The target is an HPr family phosphocarrier protein from Gammaproteobacteria. The site spans two helical stretches and their neighbouring loops, with a hydrophobic patch flanked by polar side chains and exposed backbone.

Target: MVRRELEIVNRLGLHARAASRFVQLAARFRCEVRLRHGGQEANGKSILGVMRLAAARGARLELLTEGPDEEAAAEALAALVAGRFGEPE

Starting nanobody: ELQLVESGGGLVQAGGSLTVSCAASGFTISDHLMGWSRQAPGKERELVAMILTIINTDYADTVEGRFTISRDNAKNTLYLQMNSLKPEDTAMYYCVAFDFSDDDDDDEEKDYWGQGTQVTVSG

Predicted complex (target, then binder):
């Protein structure tokens, strides 16, 4: 199991577009992906789950990946978050 | 001109089924995150179903196992199949296109909502 702290850095946070990009990337991996914020946990492959975390810019989340490709998944997802989900700001 | 036009609502007995449709124009629905939201009288809007791509769908717990979101790309139309309907499913049902614009000239999120179609479940 891989555990990483993520910081939301894009202006709009985990809004619908950002959540969809996270879920699309997570779905490419075989491992379980879980995302935690404020005592709530979401399946990282669920759009509604990720959006319900309501993580704004500056929020700190915990990423957990567990399975065959857990390290690759954690690295890719952390890079996506750090890169503002591909958003210009 | 972007438009979302819902149809197919009506009066249905509890336990019945109904399909609502959302015809989109001015954009291609397969390029966007689409969903269905509902609002019952005196309640807040509730997002009940989302479709990300042809295979990624998600549902609120209140409707899971009973509702199915789908789309027909050739018709540019979003669907919600509602089975085993209950009186508490009575609401105005809205089609939503999320984060529709890449235009960042204002700082607000841009979700586009249709005008809605009424579903009434009598029991």
């Amino acid at each position: 199991m891989v555990r990483r702290e993520l910081e939301i850095v894009n202006r709009l946070g985990l809004h619908a577009r950002a959540a969809s990009r996270f879920v699309q990337l997570a779905a490419r991996f075989r491992c379980e992906v879980r995302l935690r914020h404020g005592g709530q946990e979401a399946n990282g492959k669920s759009i509604l789950g990720v959006m319900r975390l309501a993580a704004a810019r500056g929020a700190r989340l915990e990423l957990l990946t567990e399975g065959p490709d857990e390290e690759a998944a954690a690295e890719a997802l952390a890079a996506l978050v750090a890169g503002r989900f591909g958003e210009p700001e | 001109e972007l438009q979302l036009v819902e149809s197919g609502g009506g009066l249905v007995q509890a336990g019945g089924s109904l399909t609502v449709s959302c015809a989109a124009s001015g954009f291609t629905i397969s390029d966007h995150l689409m969903g269905w939201s509902r609002q019952a009288p005196g309640k807040e809007r509730e997002l009940v179903a989302m479709i990300l791509t042809i295979i990624n769908t998600d549902y609120a717990d209140t409707v899971e196992g009973r509702f199915t979101i789908s789309r027909d790309n050739a018709k540019n139309t979003l669907y919600l199949q509602m089975n085993s309907l209950k009186p508490e499913d009575t609401a105005m049902y809205y089609c939503v296109a999320f984060d529709f614009s890449d235009d960042d000239d204002d700082d607000e999120e841009k979700d586009y909502w249709g005008q809605g179609t009424q579903v009434t479940v009598s029991g």

All structures and binding effects here are computed predictions, not measurements. Numbering is sequential along each chain, without an antibody scheme.

At the start, binder L47 and M50 cover target L48, with M50 also reaching target I47 and M51. CDR3 lies across target L12 and H15 to R17. Each variant edits the incumbent, the best nanobody so far, and is compared with it.

## Variant 1: D106G

D106G removes a CDR3 side chain with no steady target contact. It is predicted to be tolerated, and the start remains the incumbent. Glycine makes no steady contact either, and the loss of binder D99's backbone hydrogen bond to target R17 apparently costs little.

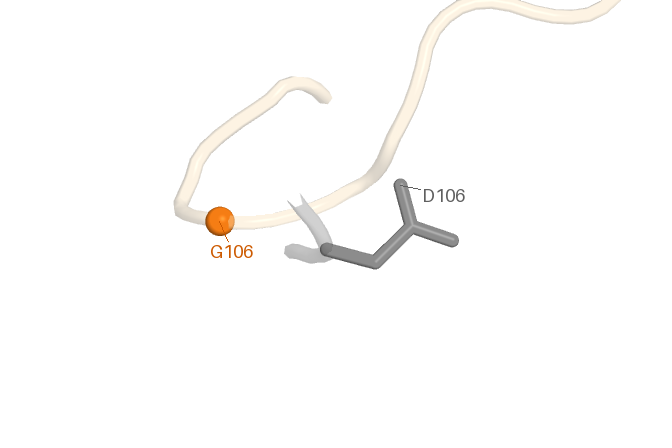
D106G, with no target residue close enough to draw; close-ups show old side chains in gray, new ones in orange and target residues in blue. The close-ups each come from a single predicted structure, whose polar contacts are dashed; a bond that most other predictions lack is treated as absent in the text.

## Variant 2: N56Q/F98W

In CDR2, N56 grazes target V23, while F98 in CDR3 rests on target A16. N56Q/F98W outperforms the start in silico and is carried forward. Q56 brushes target V23 and Q24, and W98 stays on A16. Binder E109 gains contact with target H15 as binder D99 loses some of its hold. The larger ring may resettle CDR3, but neither edit is isolated.

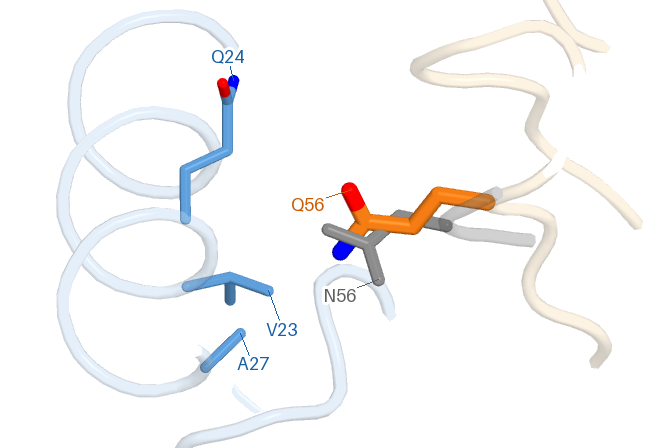
N56Q beside target V23, Q24 and A27.

## Variant 3: D58Y

D58Y replaces a CDR2 aspartate that hydrogen-bonds to target S46 and the backbone of target I47 and L48. The edit is predicted to be severely damaging, and the nanobody can no longer be placed reliably. A short carboxylate suits the free backbone amides at the start of a helix, a fit that bulky tyrosine probably cannot reproduce.

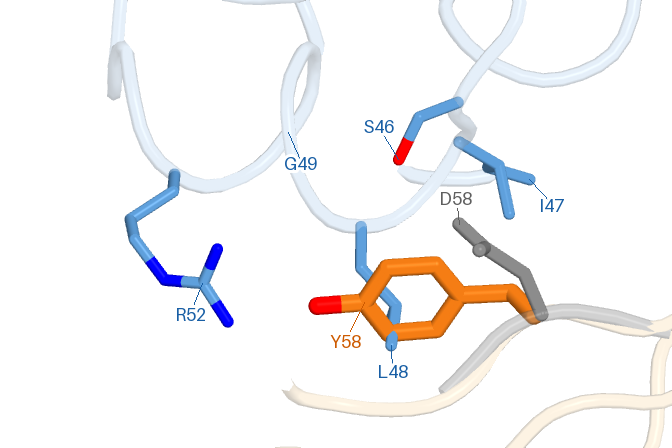
D58Y laid onto the incumbent's pose, near target S46 to G49 and R52.

## Variant 4: L52S/E109S

L52 in CDR2 leans on target I47; E109 in CDR3 hydrogen-bonds to target H15 and lies against A16 and R17. L52S/E109S underperforms in silico. S52 only skims target I47, and S109 touches target H15 without the bond. Both serines seem too short, though their effects cannot be separated.

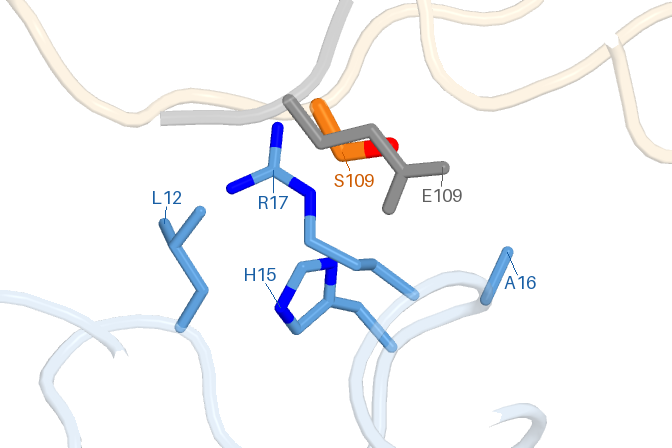
E109S with target L12, H15, A16 and R17.

## Variant 5: L33M/D58Y

L33M/D58Y changes the CDR1 leucine against target A16 and I47, along with the aspartate at target S46. The variant underperforms badly in silico and yields no dependable pose. D58Y alone does the same, so we learn little about methionine.

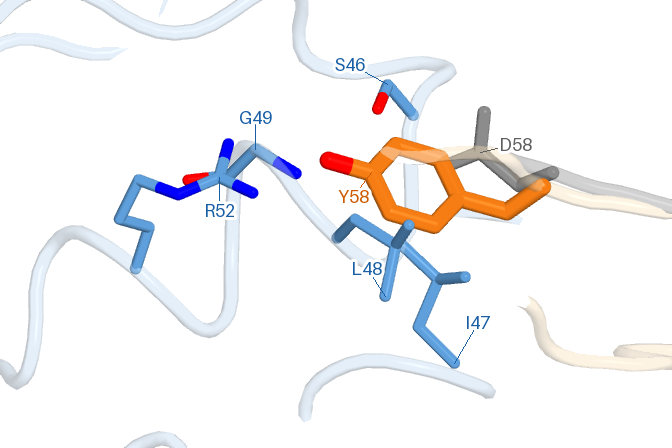
D58Y from this pair, overlaid on the incumbent's pose beside target S46 to G49.

## Variant 6: D58T/F100D

D58T/F100D alters the same aspartate and a CDR3 phenylalanine that brushes target R17. Heavy damage is predicted, and the complex has no trustworthy arrangement. Threonine can hydrogen-bond but presumably lacks the charge and reach needed here; F100D may add to the loss.

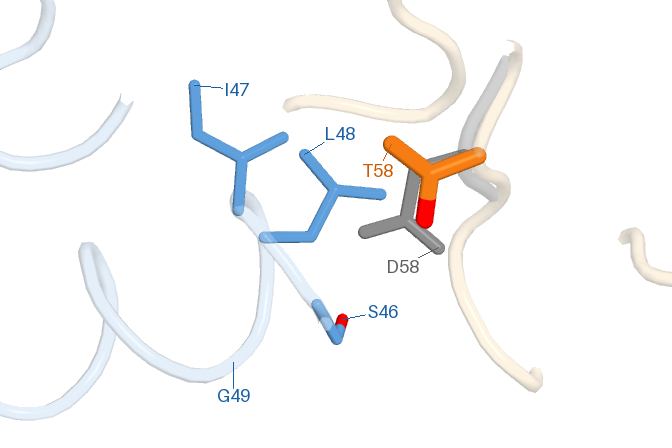
D58T near target S46, I47, L48 and G49.

## Variant 7: L52W/W98F

L52 contacts target I47, and W98 target A16. L52W/W98F is predicted to be tolerated, leaving the incumbent in place. W52 sits on target S20, and F98 reaches target A16 and M51. The backbone of binder D107 bonds to target R11, while binder L33 leaves target I47, so gains and losses may cancel.

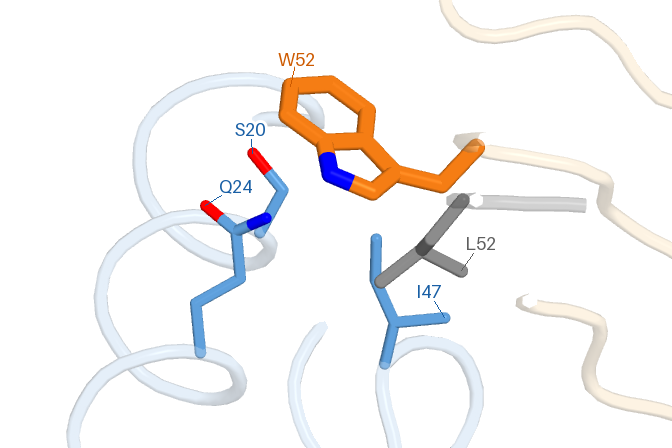
L52W among target S20, Q24 and I47.

## Variant 8: D58A/W98I

D58A/W98I removes the carboxylate at target S46 and the ring on target A16. In silico, it underperforms by a wide margin, with no reliable pose. Alanine should not clash, which suggests that the aspartate's bonds themselves matter, although W98I could share the blame.

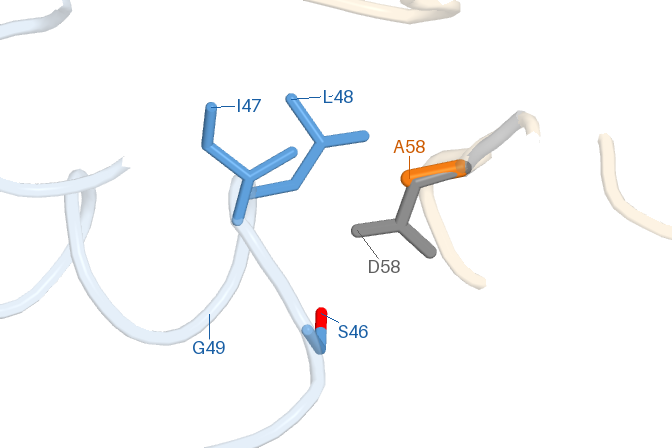
D58A superposed on the incumbent's pose, with target S46 to G49.

## Variant 9: D58Y/E109Y

D58Y/E109Y puts tyrosines in place of the acids bonded to target S46 and H15. The pair is predicted to be highly damaging, and its placement is uncertain. Since D58Y suffices for that, E109Y cannot be judged.

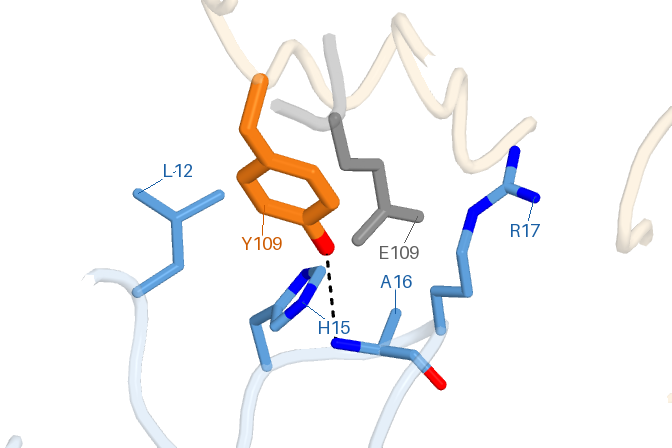
E109Y beside target L12, H15, A16 and R17.

## Variant 10: S101Q/D106M

In CDR3, S101 lightly touches target R17, and D106 target P88. S101Q/D106M performs about level with the incumbent in silico and is not kept. Q101 remains marginal, while M106 settles against target P88, a contact perhaps too peripheral to matter.

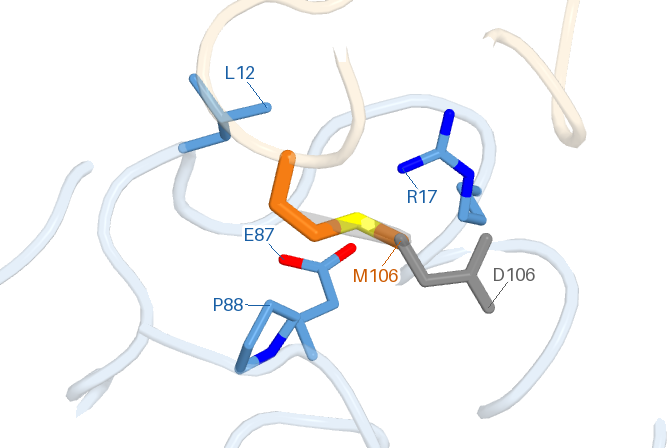
D106M near target L12, R17, E87 and P88, with the old binder laid onto the new pose.

## Variant 11: L33I/D107L

L33 lies against target A16 and I47, and D107 in CDR3 just reaches target R11 and L12. L33I/D107L strongly outperforms the incumbent in silico and replaces it.

I33 now meets target A16 and S20. L107 nestles against target R11, L12 and E89, and its backbone hydrogen-bonds to R11. Elsewhere, binder I54 gains target Q24, binder F100 gains target H15, and binder D102 forms a salt bridge with target R17. Leucine plausibly suits the nonpolar parts of these target loops better than aspartate and helps seat CDR3, but the credit belongs to the pair.

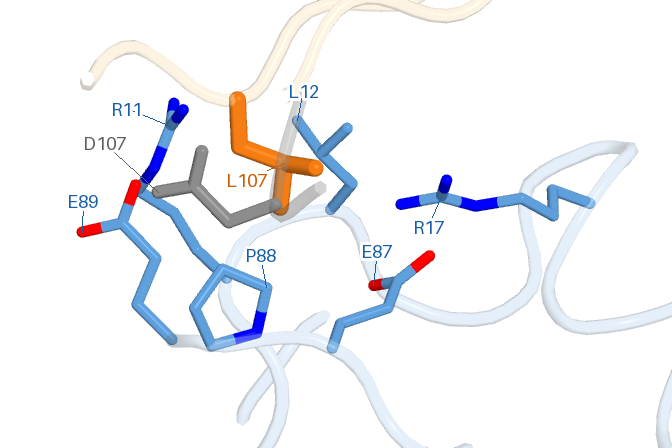
D107L with target R11, L12, R17 and E87 to E89.

## Variant 12: F100D

F100D now removes a ring lying across target H15 and R17. It is predicted to be damaging. D100 still touches target R17 and bonds to it through its own backbone, but loses H15, and binder L107 slips off target L12. An opposite charge near the arginine apparently does not repay the lost aromatic surface.

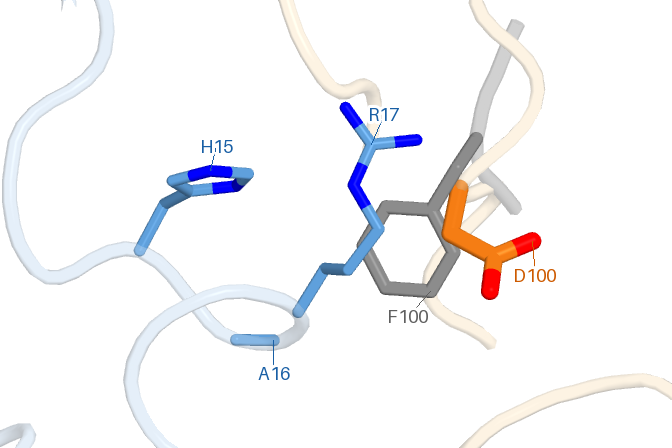
F100D against target H15, A16 and R17.

## Variant 13: I54Y/W98L

I54 in CDR2 rests on target Q24, and W98 on target A16. I54Y/W98L underperforms in silico. Y54 finds no steady partner, and L98 scarcely reaches target A16. Binder L52, D58 and F100 also shed contacts, and gains at binder I33 and D99 seem unable to offset the looser fit.

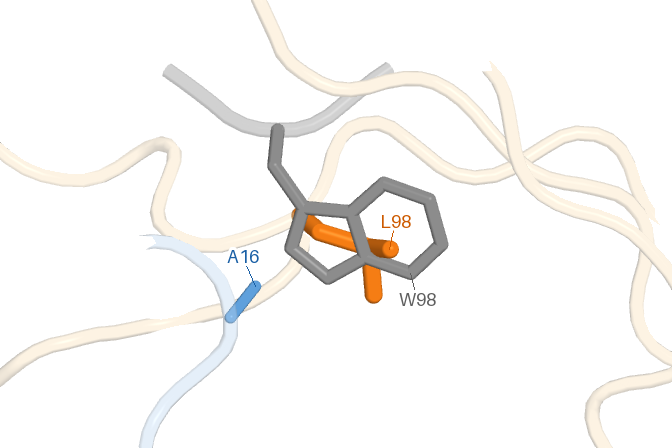
W98L beside target A16.

## Variant 14: L52K/F100D

L52 spans target S20, Q24 and I47, while F100 covers target H15 and R17. L52K/F100D is predicted to be very damaging. K52 hydrogen-bonds to target S20 and keeps I47, but D100 only grazes the target. Despite new polar contacts from binder S101 and D102, binder E109 loses its bond to target H15, and binder I54 leaves target Q24. The loss exceeds that of F100D alone, perhaps because lysine brings charge beside the hydrophobic patch.

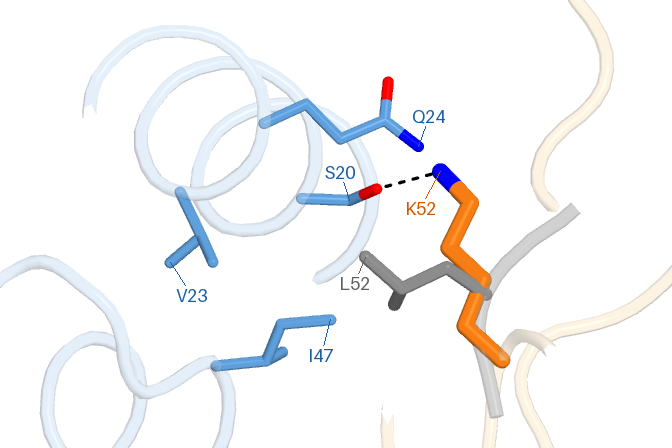
L52K among target S20, V23, Q24 and I47.

## Variant 15: F100V/E109D

F100V/E109D shrinks both the residue over target H15 and R17 and the glutamate bonded to target H15 and the backbone of A16 and R17. This variant underperforms in silico. V100 retains only target R17, and D109 touches target H15 without any of those bonds. The shorter acid probably cannot reach the backbone, though the missing ring may also count.

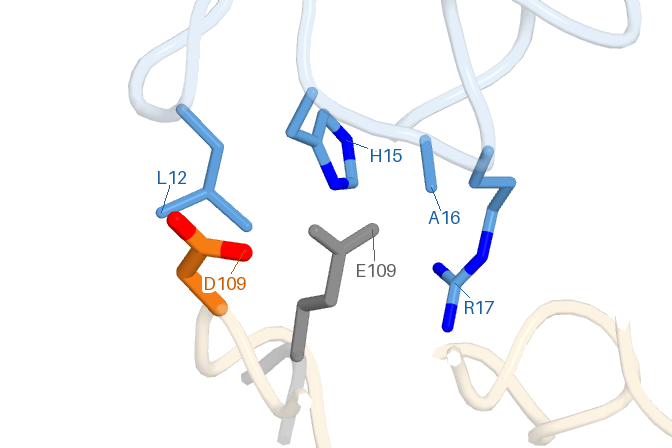
E109D with target L12, H15, A16 and R17.

## Variant 16: I54N

I54N puts an amide where isoleucine lies against target Q24. The edit is predicted to be advantageous and joins the incumbent. N54 keeps the contact and adds a hydrogen bond, so the gain likely comes from giving the target's glutamine a compact polar partner.

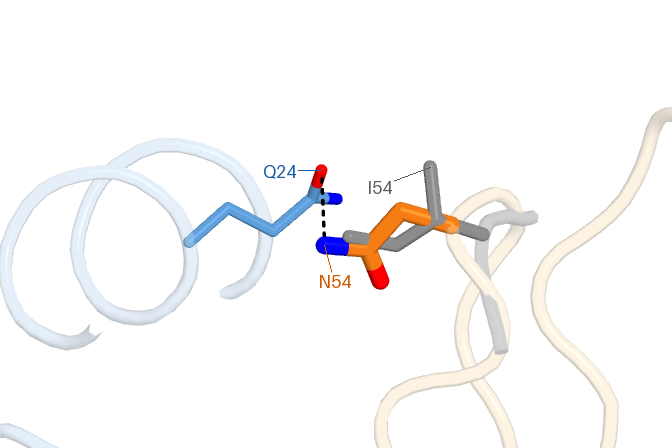
I54N beside target Q24.

## Variant 17: W98Y/E109D

W98Y/E109D changes the ring on target A16 and the glutamate bonded to target H15 and the adjacent backbone. The combination is predicted to be damaging. Y98 touches target A16 and M51, while D109 meets target L12 and bonds to H15 but misses the backbone. Binder F100 also loses packing. Insufficient reach is again a plausible cause, although E109D is never tested alone.

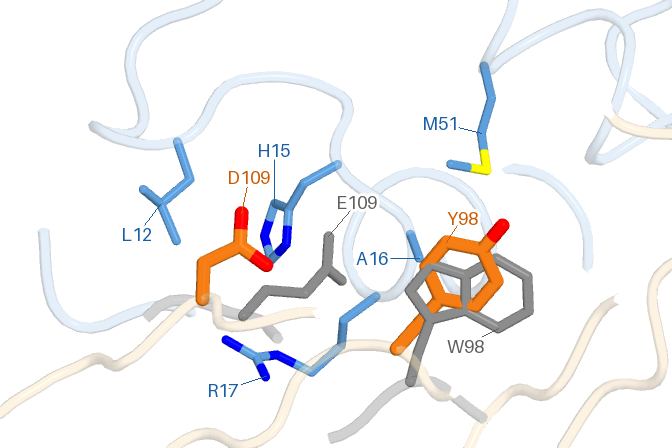
W98Y/E109D with target L12, H15, A16, R17 and M51.

## The best design

Variant 16 is the best overall. It carries L33I/I54N/N56Q/F98W/D107L and far outperforms the start in silico.

Final nanobody: ELQLVESGGGLVQAGGSLTVSCAASGFTISDHIMGWSRQAPGKERELVAMILTNIQTDYADTVEGRFTISRDNAKNTLYLQMNSLKPEDTAMYYCVAWDFSDDDDDLEEKDYWGQGTQVTVSG

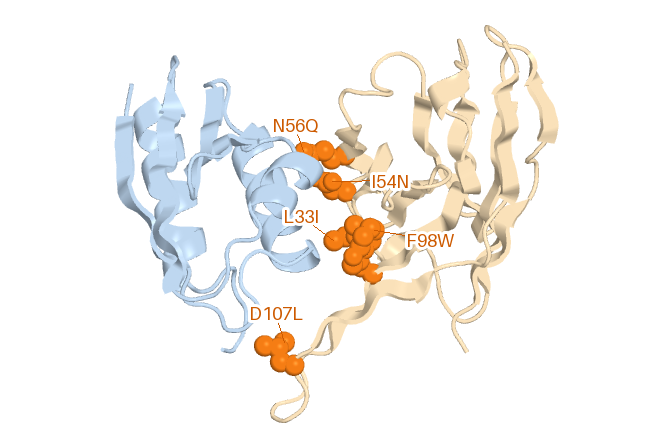
The final complex, with the target pale blue, the binder pale orange and side chains that differ from the start as orange spheres.

## What this target wants

The predictions favor a binder carboxylate at the start of each helical stretch. The clearest case is D58, at target S46 and the backbone of I47 and L48: every variant replacing it loses a reliable pose. E109 appears to play a similar part at target H15 to R17, though that evidence comes from paired edits.

Around these anchors, they favor nonpolar packing: binder L47, M50 and L52 over the target's I47, L48 and M51 patch, an aromatic at binder position 98 on target A16, and binder F100 across target H15 and R17. Binder I33 and L107 are favored together, meeting target A16 and S20 and the target's R11 and L12 loop respectively. At the rim, binder N54 supplies an amide for target Q24, and binder D102 an acid for target R17.

The predictions argue against replacing D58, putting aspartate at binder position 100 or lysine at 52, and, less firmly, shortening E109. Binder positions 101 and 106 accept the edits tried, with no predicted gain.